# Shaping a minibinder against an archaeal inosine/xanthosine triphosphatase

The target, an inosine/xanthosine triphosphatase from unclassified Candidatus Bathyarchaeota (possibly a single domain of it): MLVVVGSTSPVKIQAAKSAFDAFFEDVDVKGLGVSSGVKPFPTSDEETRRGALNRVRRLSMAEPGADYYVGLEGGLSQLGGWMVVKELAVVVHGGEVGVGVSPGYVCPDTLYKLIVSTSDAAGRRTIDEYFGEAEVLSGQGPIGVLTGGRLSRTHASTEAVVCALTRFASPKYY

The starting 63-residue minibinder: MRDLSEFTPDQLAALRYAAEQLVKPGGWNRGMRELAKFTEENGYAPENEAVMDAFFQFVEEAE

This is the structural model for those sequences.
Amino acid sequence: MLVVVGSTSPVKIQAAKSAFDAFFEDVDVKGLGVSSGVKPFPTSDEETRRGALNRVRRLSMAEPGADYYVGLEGGLSQLGGWMVVKELAVVVHGGEVGVGVSPGYVCPDTLYKLIVSTSDAAGRRTIDEYFGEAEVLSGQGPIGVLTGGRLSRTHASTEAVVCALTRFASPKYY
Amino acid sequence: MRDLSEFTPDQLAALRYAAEQLVKPGGWNRGMRELAKFTEENGYAPENEAVMDAFFQFVEEAE
Repeated sequence: MLVVVGSTSPVKIQAAKSAFDAFFEDVDVKGLGVSSGVKPFPTSDEETRRGALNRVRRLSMAEPGADYYVGLEGGLSQLGGWMVVKELAVVVHGGEVGVGVSPGYVCPDTLYKLIVSTSDAAGRRTIDEYFGEAEVLSGQGPIGVLTGGRLSRTHASTEAVVCALTRFASPKYY
Repeated sequence: MRDLSEFTPDQLAALRYAAEQLVKPGGWNRGMRELAKFTEENGYAPENEAVMDAFFQFVEEAE
């Protein structure tokens, strides 16, 4: 079975591989970089949803023979007075759309201010400087630093994809 | 603001139709098929940026 992920990120590719391996055998996962059509750190659920959907729409045009298409988009959203960081997973198969959401955490106010004031080009370096660590986004991610290593970005993204697969694993309820 | 000036009124209508089909319940296959038909008939690459930008704008409007 061929699964195409709308990113070249090793974290997102591994997350999709881990999630699909939990449900299926003989899974091949391929990453393909596609634009989300939204800013790199979406600041609403609607913008995050639009980014994830746009990725799978582009994948469907670029790789029409794949069995599954996966779009992962991280973002910030407001829950009352709290800014929550989470990732949305969108999975498309047979024209059906499955959706899942990662564990979320309340963004530190100082990190939020930094994210919204920083240009796209400086974003990765800005996160590293904030935490005093190299390659945070390609490693454990902010969730890894903030949990003291108890969770990782790959694990959180895996859970989002697992949840997006519920429509396909349990179709009788949908 | 996206620049739609490279498209004719008929091309814009076709892209809007594809977007409207996409957002209907169960409309994914029909919407993506109409978009693929548009790119083929008008000589665009399947993921052409101007086409995808116009299509995404019309999807947002239809949602």

The site centred on a target helix carrying basic R49, R50, R57 and R58, polar N54 and S60, and hydrophobic V56 and M61. Beside it lay strand residues V92 and V97 and loop residues such as S35 and G95. The binder's second helix set W28 against the valines and M32, L35 and A36 against M61, while its third helix faced the arginines.

All structures and changes in binding described here were computed, not measured.

## 1. W28H

Against the running best, at this point the starting design, W28H was predicted to leave a far poorer binder. The tryptophan, in helix 2, had rested against target V56, R57, V92, G95 and V97. With histidine, the binder could not be placed reliably. The smaller, more polar ring probably covered too little of this largely nonpolar patch.

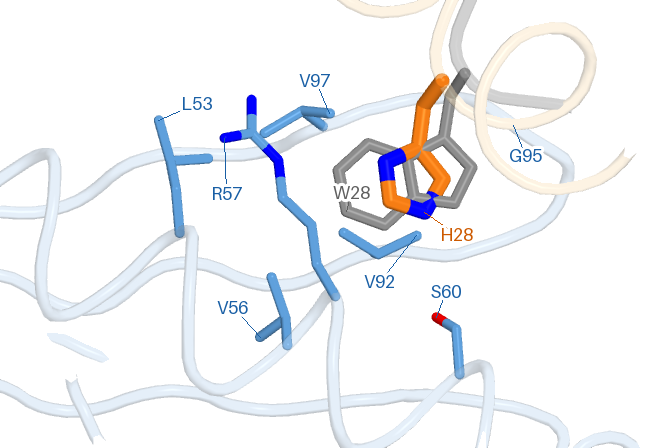
W28H near target V56, R57, V92 and V97, with the old side chain in gray, the new one in orange and target residues in blue. The close-ups each come from a single predicted structure, whose polar contacts are dashed; only those that persist from model to model count as bonds in the text.

## 2. W28K, M32L, E47N

The W28K, M32L, E47N variant lost heavily on predicted affinity. It gave no trustworthy complex, having replaced the tryptophan, the methionine lying against target R57 and M61, and a peripheral loop glutamate. A lysine among valines and next to an arginine seems unfavorable, but the three effects could not be separated.

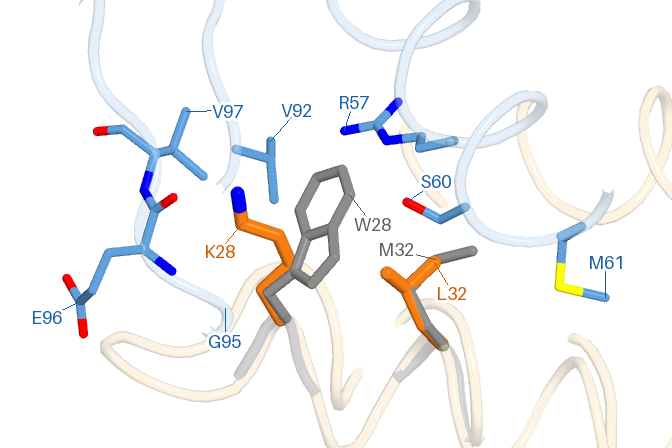
W28K and M32L, laid onto the earlier design's pose, near target R57, M61, V92 and V97.

## 3. W28Y

The W28Y variant was predicted to bind the target better. Tyrosine gave up target V97 but stayed against R57, V92 and G95, and it formed hydrogen bonds to S60 and the backbone of V56. Binder M32 also reached S60. The patch seemed to suit an aromatic ring that could satisfy its polar edge as well. W28Y was carried forward.

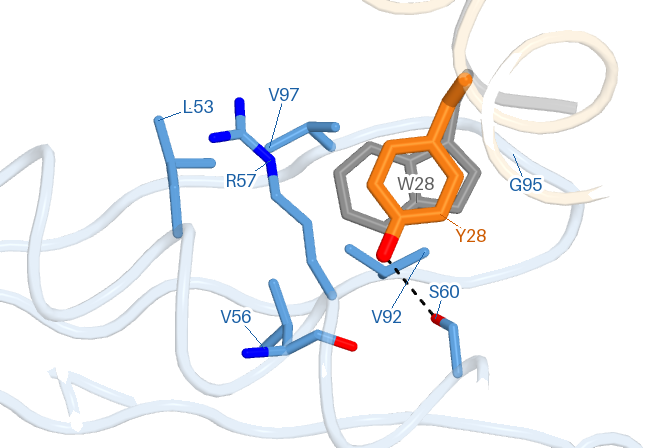
W28Y among target V56, R57, S60, V92 and G95.

## 4. T39I

T39I was predicted to leave a much poorer binder than the running best. The threonine, in helix 2, had only grazed target M61, yet isoleucine left the binding mode uncertain. So marginal a contact did not explain the loss.

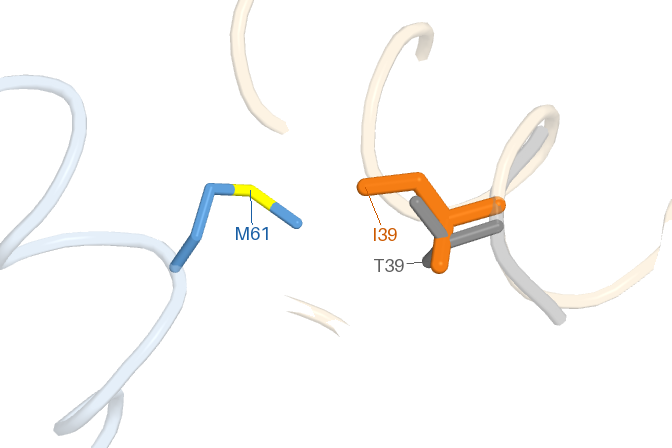
T39I beside target M61.

## 5. F56D

Against the running best, the F56D variant won on predicted affinity by a wide margin. The phenylalanine, in helix 3, had leaned on target N54, R57 and R58. Aspartate kept the N54 contact and made a salt bridge with R58. Elsewhere, binder E49 gained a hydrogen bond to target S35, and binder M52 met R57. A carboxylate presumably matched these basic surroundings better than a nonpolar ring. F56D was kept.

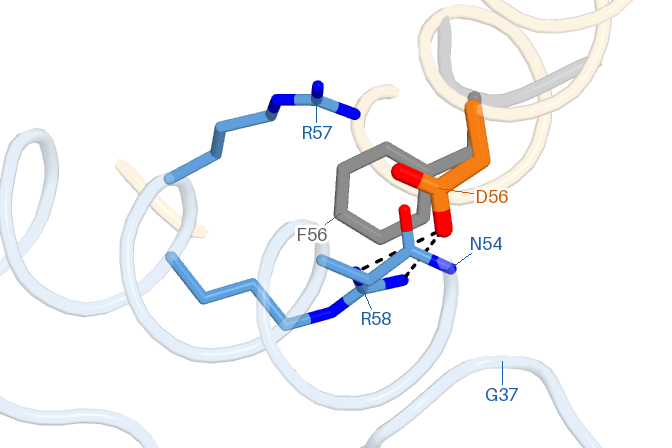
F56D beside target N54, R57 and R58.

## 6. Y28R, A36S, V59A

The Y28R, A36S, V59A variant was predicted to bind far worse. No dependable arrangement of the complex emerged. Binder A36 and V59 had merely brushed target M61 and R57, respectively, so suspicion fell on trading the well-anchored tyrosine for a positive charge beside R57, though that mutation was not tested alone.

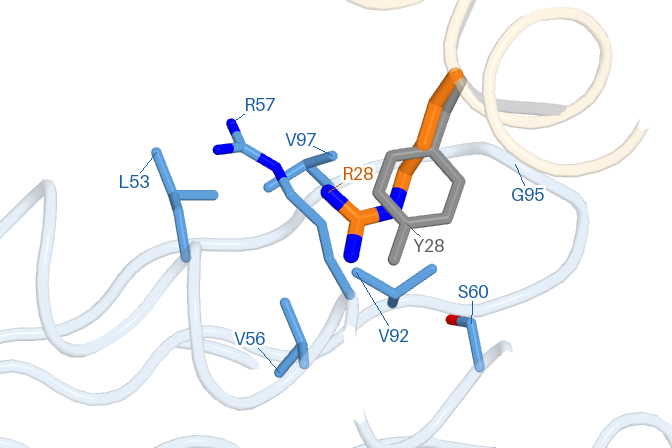
Y28R, laid onto the earlier design's pose, near target V56, R57, S60 and V92.

## 7. M32E

Against the running best, M32E was expected to leave a far poorer binder. Methionine had lain along target R57 and M61, and with glutamate the binder found no convincing position. Despite the nearby arginine, this spot apparently called for nonpolar contact, and burying a carboxylate against M61 would be costly.

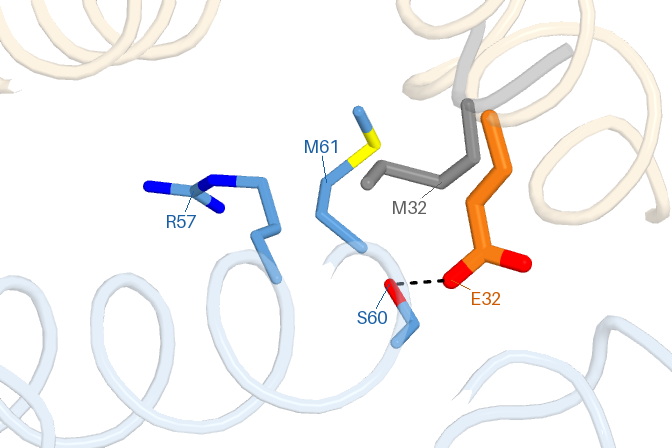
M32E near target R57, S60 and M61.

## 8. E49L

The E49L variant lost to the running best on computed affinity. The glutamate, in helix 3, had made a hydrogen bond to target S35 and a salt bridge with R58. Leucine could form neither and only skimmed R58, which likely accounted for the decline.

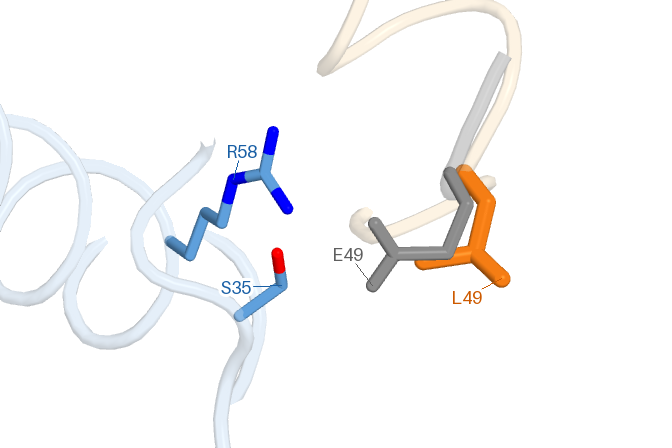
E49L near target S35 and R58.

## 9. M32Q

The M32Q variant was predicted to bind the target worse. Glutamine touched target S60 but lacked methionine's contacts with R57 and M61. The penalty was milder than with glutamate, suggesting that polarity was unwelcome here and a negative charge more so.

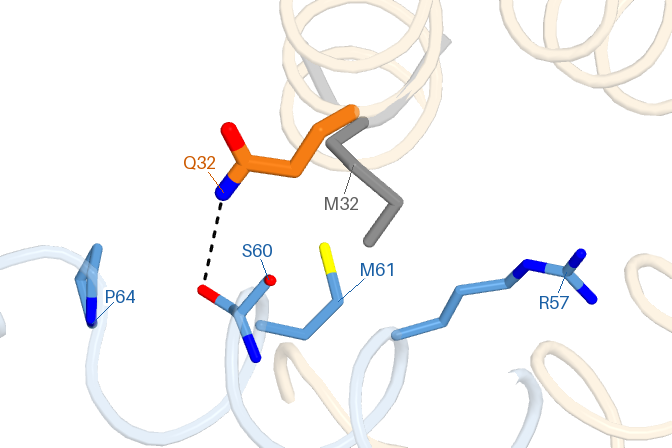
M32Q near target R57, S60 and M61.

## 10. F55W

F55W was predicted to leave a much poorer binder. Phenylalanine, in helix 3, had hardly reached target R57; tryptophan settled against it, and binder E63 gained a salt bridge to it. However, binder E49 lost its bonds to target S35 and R58, and binder M52 left R57. The larger ring may have shifted the helix, costing more than it added.

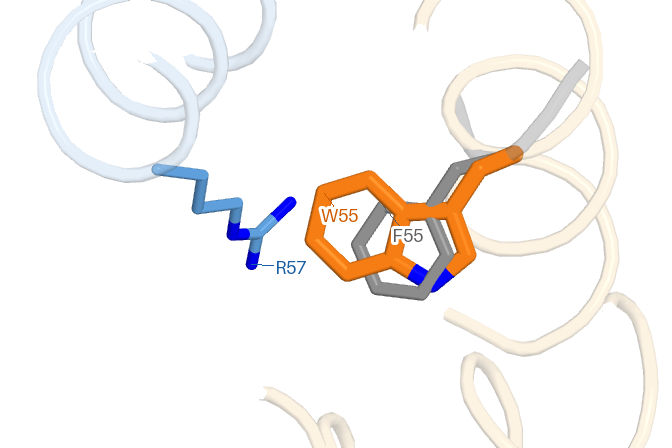
F55W beside target R57.

## 11. E49H, D53N, D56Q

Against the running best, the E49H, D53N, D56Q variant lost badly on predicted affinity. All three helix 3 acids had formed salt bridges with target R58. Now H49 and N53 hydrogen-bonded to R58, and Q56 to target N54, while the S35 bond and binder M52's contact with R57 disappeared. Hydrogen bonds seemed a poor substitute for charge pairing, although each mutation's share was unknown.

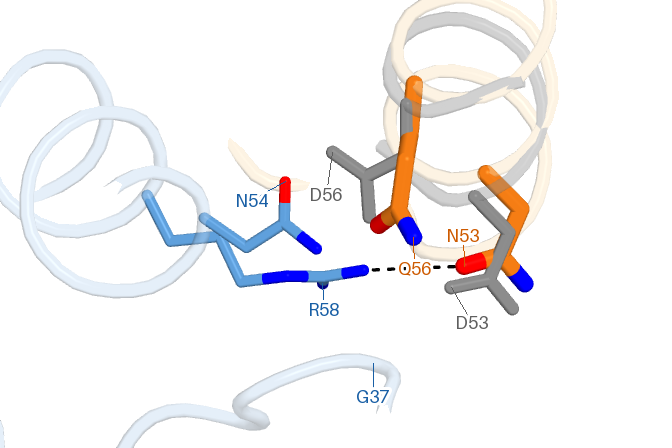
D56Q and D53N near target G37, N54 and R58.

## 12. E63A

The E63A variant was modelled as binding the target worse. The binder's C-terminal glutamate had formed a salt bridge with target R49, whereas alanine made no lasting contact. Even at the chain's end, a charge pair appeared to contribute.

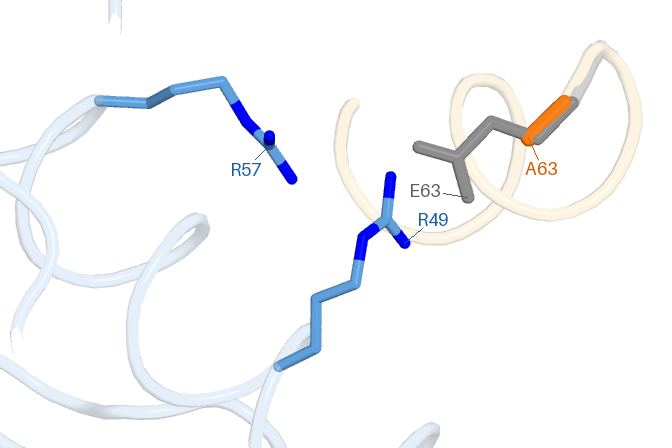
E63A near target R49 and R57.

## 13. Y28F, M32L, L35F

Together, Y28F, M32L and L35F were predicted to leave a far poorer binder. Its placement on the target was unresolved. The mutations removed the hydroxyl that had bonded to target V56 and S60 and reshaped two side chains covering M61. All the replacements were hydrophobic, so nonpolar character alone was apparently not enough for helix 2.

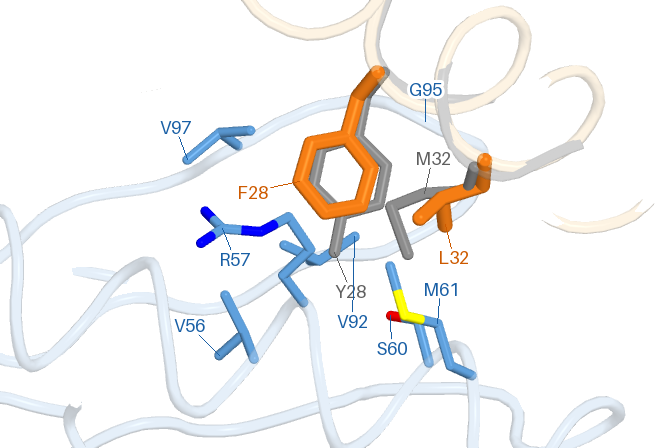
Y28F and M32L near target V56, R57, S60 and M61.

## 14. Y28F

Against the running best, the Y28F variant lost on predicted affinity. The ring remained against target R57, V92 and G95 and touched S60, but the hydrogen bonds to V56 and S60 were gone, as was binder E49's bond to target S35. This pointed to a real contribution from the hydroxyl. The loss was smaller than in step 13, implicating M32L, L35F or both in that larger drop.

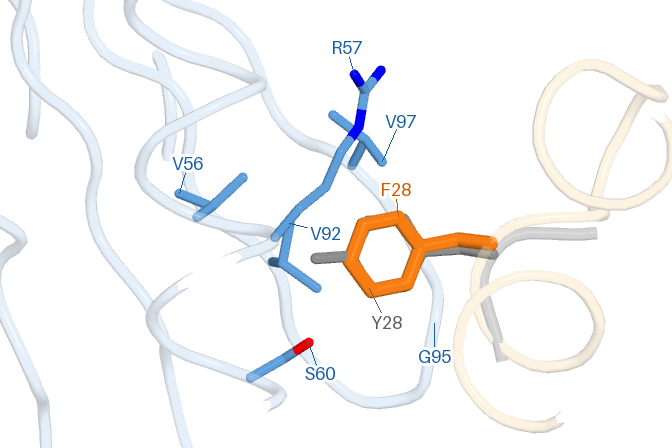
Y28F among target V56, R57, S60, V92 and G95.

## 15. Y28W, P46T, E47A

The Y28W, P46T, E47A variant was predicted to bind about as well as the running best, which stayed in place. Tryptophan regained target V97 but lacked tyrosine's hydrogen bonds. In the binder's loop, T46 touched target M61 as proline had, while A47 loosened the contact with A62. Binder F55 gained contact with target R57, and D56 a salt bridge to it. These gains or the loop mutations may have offset tyrosine's earlier advantage.

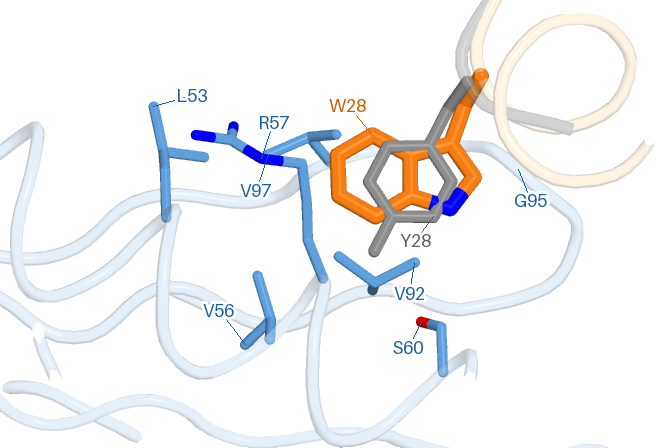
Y28W among target V56, R57, V92, G95 and V97.

## 16. D10Q, L22Y, E47L

Against the running best, D10Q, L22Y and E47L together were predicted to leave a better binder. In helix 1, position 10 made no persistent target contact before or after, while Y22 kept leucine's contact with target R57 and added a hydrogen bond to it. In the loop, L47 lay against target R58 as well as A62.

Binder F55 and D56 also engaged R57, and Y28 sat closer against target S60, though binder P46 left M61. Both Y22 and L47 plausibly helped, but neither was tested alone. All three mutations were kept.

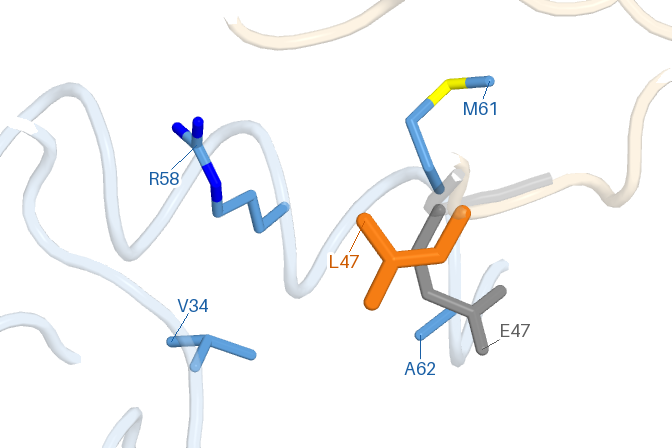
E47L near target V34, R58, M61 and A62.

## The best design

The design from step 16 was the best overall, carrying D10Q, L22Y, W28Y, E47L and F56D: MRDLSEFTPQQLAALRYAAEQYVKPGGYNRGMRELAKFTEENGYAPLNEAVMDAFDQFVEEAE

It was predicted to bind far better than the starting design, with a confidently modelled interface.

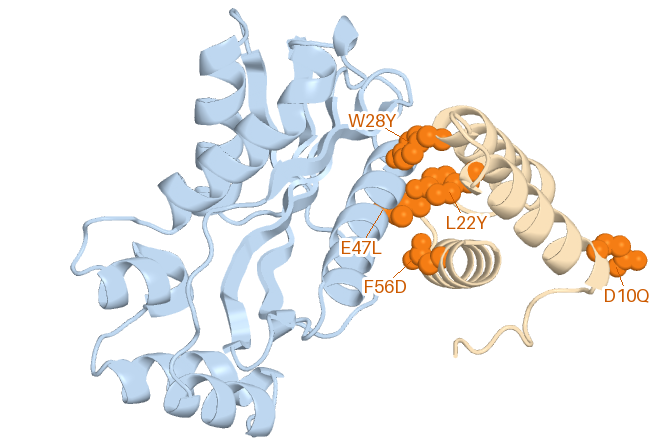
The whole final complex, with the target in pale blue, the binder in pale orange and side chains that differ from the start as orange spheres.

## What this target wants

The predictions favored a large aromatic residue at binder position 28, against target V56, R57, V92 and G95. Tyrosine, which also bonded to S60 and the V56 backbone, beat tryptophan and phenylalanine in single swaps. Next to it they favored methionine at 32, with binder L35, A36 and M52 completing a nonpolar cover over target M61.

Along helix 3, they favored acids: binder E49, D53 and D56 around target R58, with D56 also reaching R57, and E63 at target R49. Binder Y22 and L47 were favored as part of a set, lying against target R57 and R58, respectively.

The predictions argued against histidine at binder position 28, and probably lysine or arginine too; glutamate or glutamine at 32; isoleucine at 39; tryptophan at 55; and neutralizing the acids paired with the target's arginines.